# Fitting a minibinder to the cysteine-bearing face of SufU

How does a small helical protein grip a surface that mixes cysteines, greasy side chains and charges of both signs? It has to cover the nonpolar parts without leaving buried polar groups short of partners. That is the problem posed by the zinc-dependent sulfurtransferase SufU from Verrucomicrobiota.

Target sequence: MEIEELYQEVILDHSRRPRNFGELPDAAVRVHGDNPACGDEIHLAVKFDAGGGLEDIKFTGRGCAISQASASLMTMKLKGKSRKEAVEMLHAFHDLVTNDAGDASKPLGDLRVMKGVRNFPQRVKCAMLPWRAVEQAFEQGAGEATVSTEPT

Starting 91-residue minibinder: SEYKEFLEFFKKRIEELEKVIRKALKEGASPSEIAKKIKEVFRKYAKELKNHPYLRSFDYFIQRDIFHVVVDELGLDEKLSHEIAKEVFRR

All structures and effects on binding here are a model's predictions, presumably sensible but never measured. Each mutant is compared with the parent, the best design so far, and edits always refer to the binder.

## The helical face and the cysteine patch

Binder helix 1 lies along the target's Ile3 to Leu12 stretch, helix 3 crosses target Arg16, Cys64 and Arg123, and helix 4 sits by target Ala37.

What does F10L/V69M/H82S/F89H do?

Result: It is predicted to be neutral, so the parent stays. Binder Leu10 covers target Ile3 and Tyr7 as phenylalanine did, while binder Met69 trades target Ile3 for Met1 and Phe120. Binder Ser82 loosens against target Ala37, but binder His89 hydrogen bonds to the target's Cys38 backbone. Gains and losses may cancel.

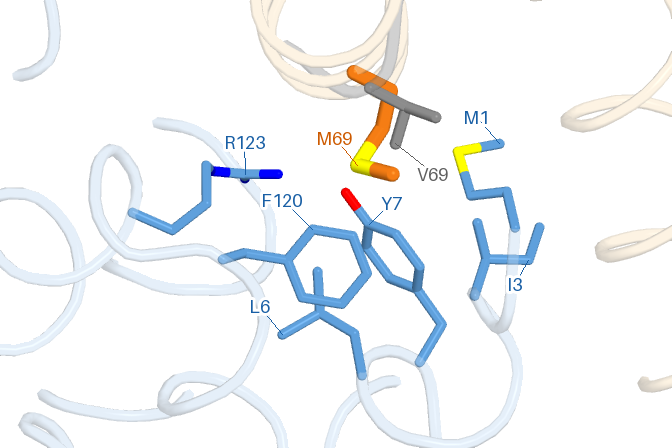
V69M near target Met1, Tyr7 and Phe120, with the old side chain gray, the new one orange and target residues blue. Each close-up shows one of several predicted models, with close polar atoms joined by dashes; the text follows the consensus of the predictions, so the two can differ.

How does D59Q/D65A fare?

Result: It scores far below the parent, and the model cannot place it reliably. In the parent, binder Asp59 only grazes target Arg62, whereas binder Asp65 hydrogen bonds to target Tyr7 and the Ala65 backbone. Alanine's methyl group can do neither, making D65A the likelier cause.

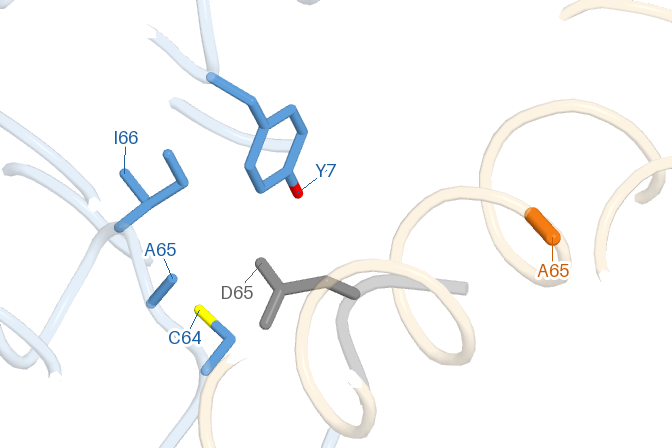
D65A laid onto the parent's pose, beside target Tyr7, Cys64 and Ala65.

What about F6M/F58E/F89W/R91Y?

Result: The set is predicted to be deleterious. Binder Phe58 lay against target Leu12 and Arg16, but glutamate finds no lasting partner. Binder Met6 leaves target Tyr7, and binder Trp89 makes no stable contact. Binder Tyr91 bonds to the backbone of target Pro36 and Gly39, apparently too little to offset the lost nonpolar cover.

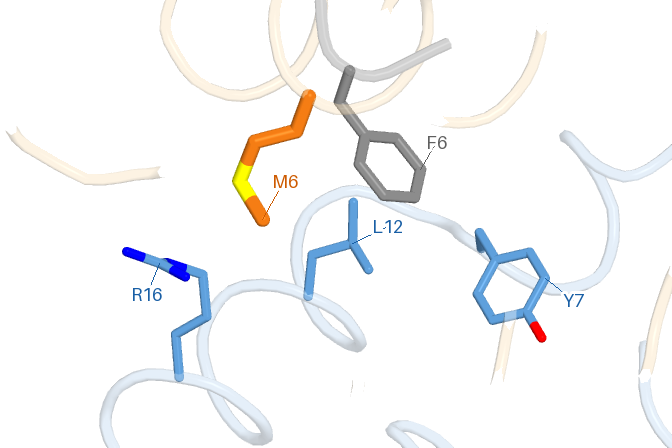
F6M with target Tyr7, Leu12 and Arg16.

Where does F61I/D72E/E78D/H82A land?

Result: It scores above the parent and replaces it. Binder Phe61 rested on target Arg62, while the branched isoleucine settles against target Ser15, Cys64 and Ala65. Binder positions 72 and 78 lose their salt bridges, binder Asp65 gains one with target Arg123, and binder Ala82 stays on target Ala37. The new packing is a plausible source of the gain, though no edit is isolated.

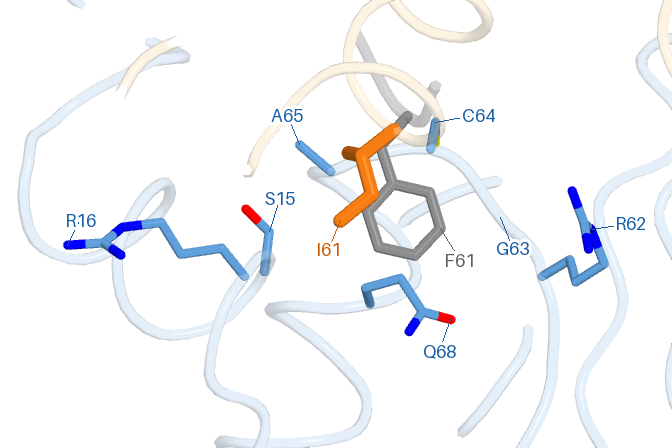
F61I among target Ser15, Arg62, Cys64 and Ala65.

What happens with S81F/F89G?

Result: The pair is predicted to be deleterious. Despite its size, binder Phe81 only brushes target Ala37 and Gln122, and glycine gives up binder Phe89's light touch on target Cys38. Binder Ala82 and Ala85 also lose their hold on this patch, perhaps because glycine unsettles helix 4.

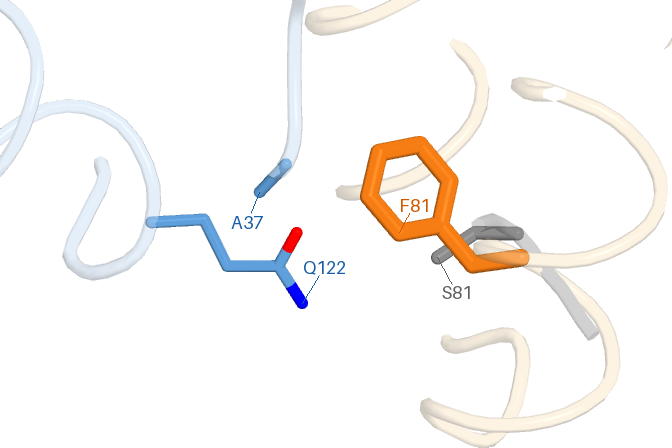
S81F near target Ala37 and Gln122, with the old binder laid onto the new pose.

## Around target Tyr7 and Arg123

What is the effect of D65Y/E72S?

Result: It is predicted to be strongly deleterious, leaving no trustworthy pose. Binder Glu72 had little contact to lose, but binder Asp65 linked target Tyr7, Ala65 and Arg123. Tyrosine is uncharged and probably too large for that spot.

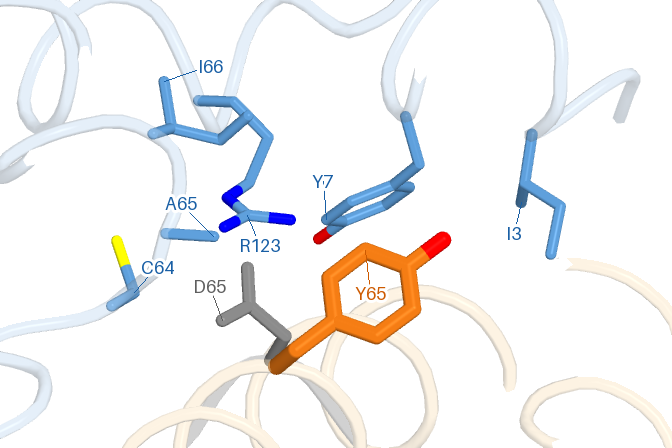
D65Y laid onto the parent's pose, among target Tyr7, Ala65 and Arg123.

How does S57E/H68F/E72D compare?

Result: It scores below the parent, even though binder Glu57 forms salt bridges with target Arg16 and Arg17, and binder Asp72 with target Arg123. Binder Phe68 loses histidine's contact with target Cys64, and binder Asp65 loses its bridge to target Arg123. Disturbing the center may cost more than peripheral charge pairs return.

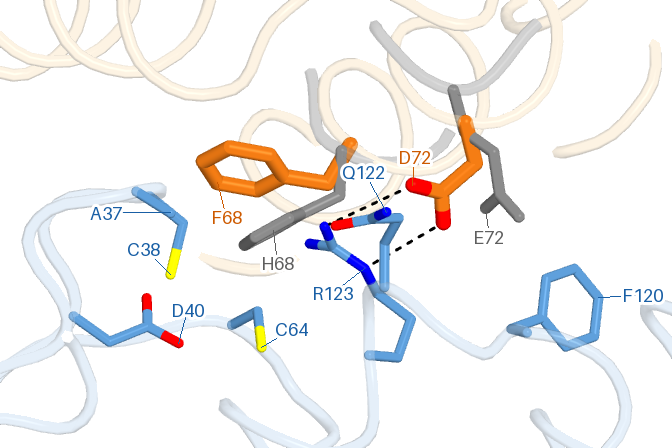
H68F and E72D near target Cys38, Cys64, Gln122 and Arg123.

What comes of F10Y/D65G/S81T/A85S?

Result: It falls far below the parent, with its placement uncertain. The edits affect binder Phe10 on target Ile3 and Tyr7, and helix 4 beside target Ala37 and Cys38, while glycine removes the binder's Asp65 side chain. Three different replacements of that aspartate now share this outcome, which implicates it, although each came with other edits.

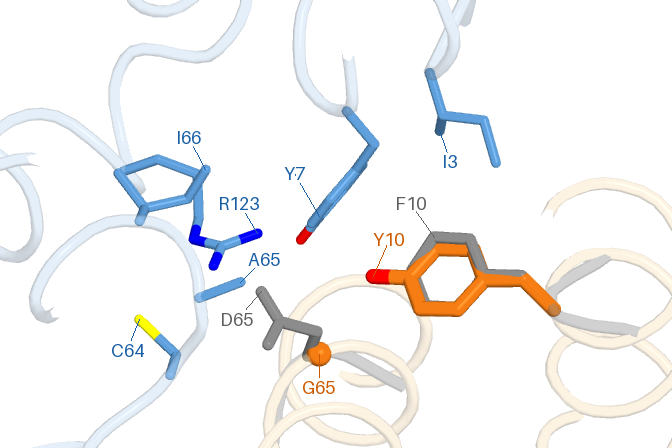
D65G and F10Y laid onto the parent's pose, near target Ile3, Tyr7 and Arg123.

What does Y3R/F67W bring?

Result: It is predicted to be beneficial and becomes the parent. Binder Arg3 keeps tyrosine's hydrogen bond to the target's Tyr7 backbone and adds one to the Glu4 backbone, as suits a long side chain rich in donors. Binder Trp67 reaches target Cys38, where phenylalanine had no lasting contact. Either edit could be responsible.

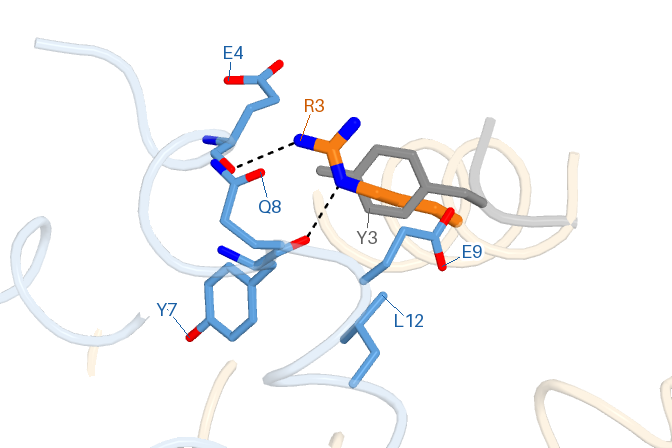
Y3R beside target Glu4, Tyr7, Glu9 and Leu12.

## From target Arg16 to the cysteines

What follows from R3Q/S57G/I61L?

Result: The mutant scores far below the parent. Binder Gln3 drops the bond to the target's Glu4 backbone, binder Gly57 loses serine's bond to target Arg16, and binder Leu61 no longer reaches target Ala65 or Gln68. Glycine may also weaken helix 3, compounding these losses.

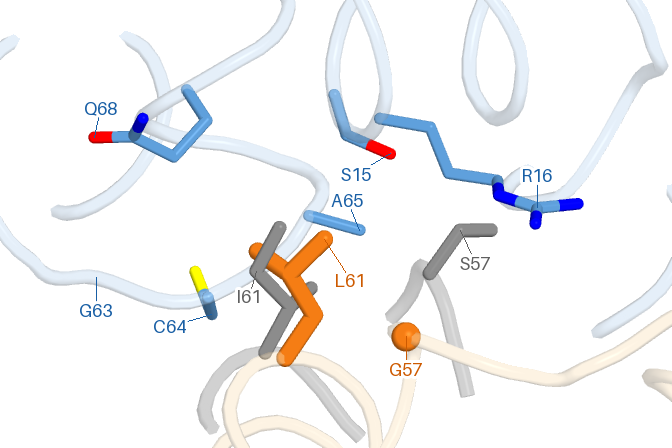
I61L and S57G with target Ser15, Arg16, Cys64 and Ala65.

And Y54T/I61L/R64M/A82G?

Result: This combination is predicted to be deleterious. Binder Thr54 loses tyrosine's contact with target Arg16, and binder Met64 touches target Asp40 without arginine's salt bridge. Binder Leu61 again misses target Ala65, suggesting that shape matters as well as greasiness. A backbone hydrogen bond from binder Gly82 to target Ala37 does not appear to compensate.

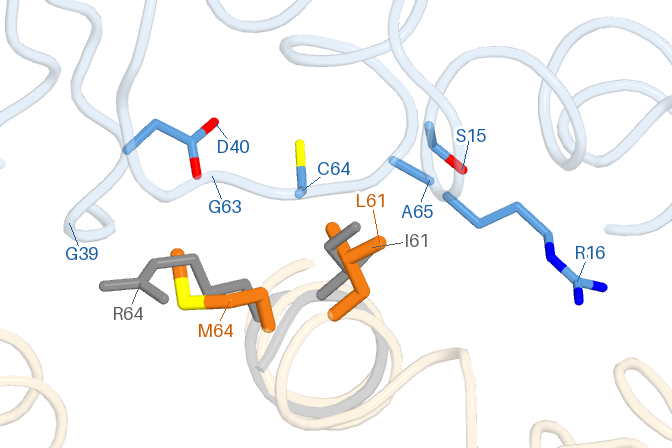
R64M and I61L near target Asp40, Gly63, Cys64 and Ala65.

How does S57E/H68A/E83Q turn out?

Result: It scores above the parent and is carried forward. Binder Glu57 again pairs with target Arg16 and Arg17, and binder Gln83 stays off the interface. Binder Ala68 touches only target Arg123, giving up histidine's cysteine contacts. The extra room may let neighbors settle: binder Trp67 now bonds to the target's Ala37 backbone, and binder Arg64 exchanges target Asp40 for the Gly39 backbone. Glu57 also appeared in a lower-scoring mutant, so it is no guarantee of improvement.

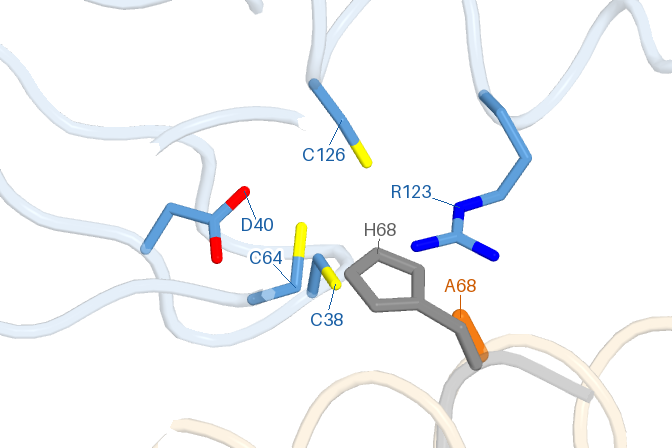
H68A among target Cys38, Cys64, Arg123 and Cys126.

What does R64Q/E72L/R91Q do?

Result: It is predicted to be strongly deleterious. Binder Gln64 keeps the bond to the target's Gly39 backbone but packs on neither Gly39 nor Arg62. Binder Gln91 loses arginine's salt bridge to target Glu41, while binder Leu72 leans on target Gln122. Less positive charge beside the target's acidic strand may contribute.

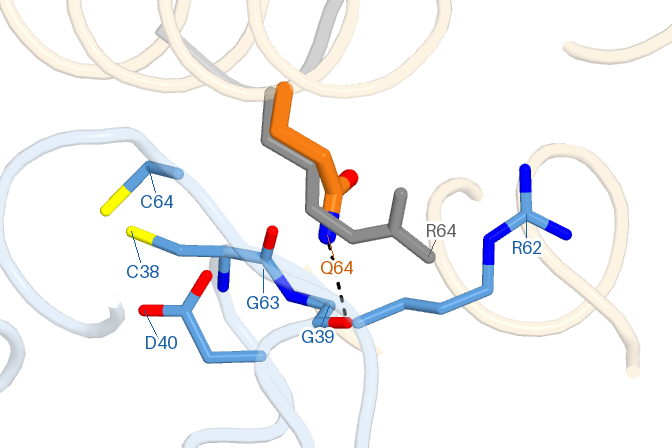
R64Q beside target Gly39, Asp40, Arg62 and Cys64.

## The Leu12 patch and its neighbors

How does F6Y/I38V/R91Q score?

Result: It comes in below the parent. Binder Tyr6 keeps target Leu12 but leaves Tyr7, and the bridge from binder position 91 to target Glu41 is again absent. Binder Val38 lies away from the target. Binder Tyr54 and Glu57 also slip off target Arg16, so the cost may be spread widely.

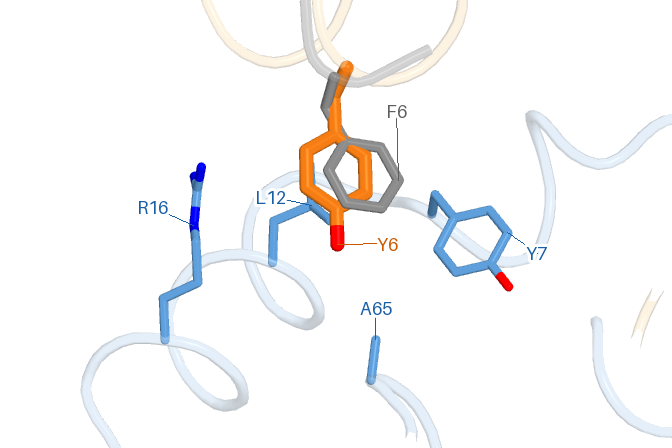
F6Y with target Tyr7, Leu12 and Arg16.

What about K11R/I61S/R64E/F89H?

Result: A large drop in binding is predicted. Binder Arg11 preserves the salt bridge to target Glu4. Binder Ser61, however, swaps isoleucine's packing for a hydrogen bond to the target's Ala65 backbone, and binder His89 leaves target Cys38. Binder Glu64 loses the bond to target Gly39 and brings negative charge toward target Asp40, a likely mismatch.

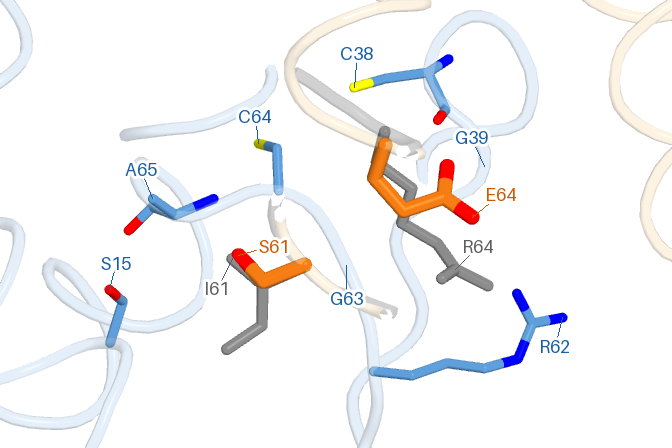
R64E and I61S near target Ser15, Gly39, Cys64 and Ala65.

Where does F6R/L7V/Y54R/A82I fall?

Result: It scores far below the parent. Binder Arg6 gains a salt bridge with target Glu9 but uncovers target Tyr7. Binder Arg54 abandons target Arg16, perhaps repelled by it, and binder Trp67 loses its packing on target Cys38. Binder Val7 stays on target Glu4 and binder Ile82 spreads over target Pro36 and Ala37, apparently without making up the difference.

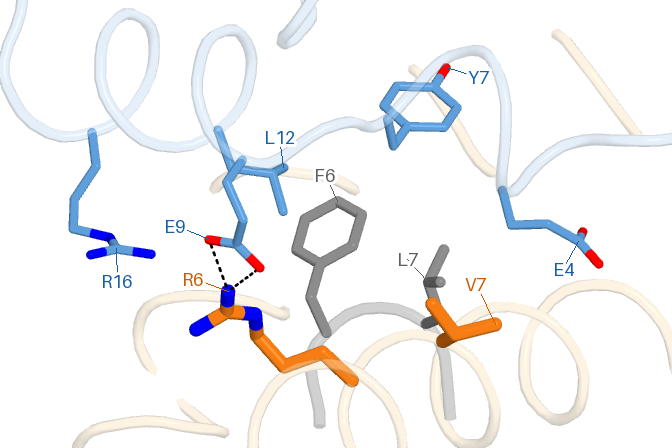
F6R and L7V near target Glu4, Tyr7, Glu9 and Leu12.

What is the effect of R3Q/L7V/Y54H/E57D?

Result: It is predicted to be deleterious. Binder Gln3 keeps both backbone partners this time but loses packing on target Gln8 and Leu12, while binder Val7 adds target Ile3. Binder His54 meets target Arg16 only through its own backbone. Binder Asp57 forms neither of glutamate's salt bridges, probably because it is shorter.

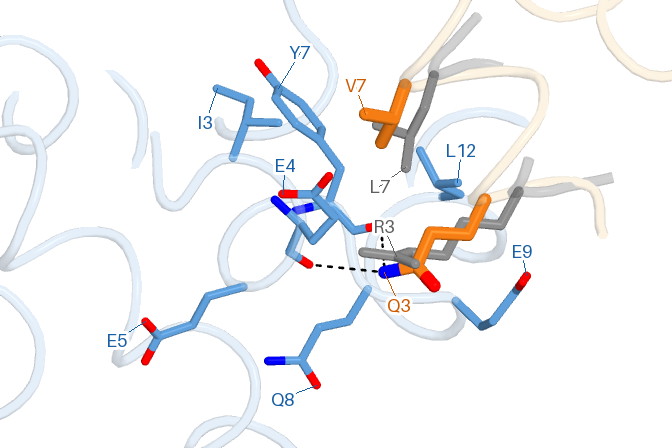
R3Q and L7V along target Ile3, Glu4, Gln8 and Leu12.

How does F58M/S81A compare?

Result: It is predicted to be neutral, and the parent is kept. Binder Met58 holds target Arg16 but releases Leu12, while binder Ala81 picks up target Ala37. Position 58 seems to tolerate another nonpolar side chain.

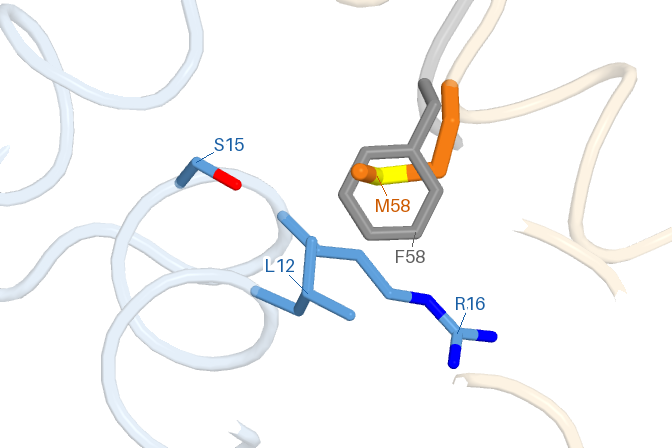
F58M with target Leu12, Ser15 and Arg16.

## What this target wants

The best design combines F61I/D72E/E78D/H82A, Y3R/F67W and S57E/H68A/E83Q. It scores far above the starting design, and its interface is modelled with confidence.

Final sequence: SERKEFLEFFKKRIEELEKVIRKALKEGASPSEIAKKIKEVFRKYAKELKNHPYLREFDYIIQRDIWAVVVEELGLDDKLSAQIAKEVFRR

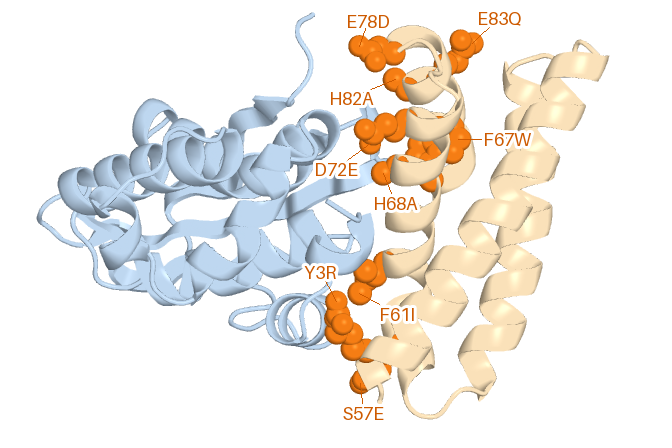
The final complex, with the target pale blue, the binder pale orange and side chains changed from the start as orange spheres.

Because edits came in groups, these preferences are inferences. Above all, the predictions favor binder Asp65, a small acid linking target Tyr7, Arg123 and the Ala65 backbone. Around it they favor binder Ile61 against target Ser15, Cys64 and Ala65, a long, positive Arg64 by target Gly39, and Trp67 on target Cys38, with a small residue at binder position 68.

Along the target's helical face, they favor binder Arg3 for backbone hydrogen bonds, Phe6 over target Tyr7 and Leu12, and nonpolar side chains at binder positions 10 and 58. At the edges, binder Tyr54 and Glu57 suit target Arg16, binder Phe89 covers target Cys38, and binder Arg91 pairs with target Glu41.

The predictions argue against replacing binder Asp65, putting charges at binder positions 6 and 58, using leucine or serine at 61, making 64 acidic, or placing glycine in the contacting helices. Above the rest, they discourage buying a peripheral salt bridge at the expense of packing around target Tyr7 and the cysteines.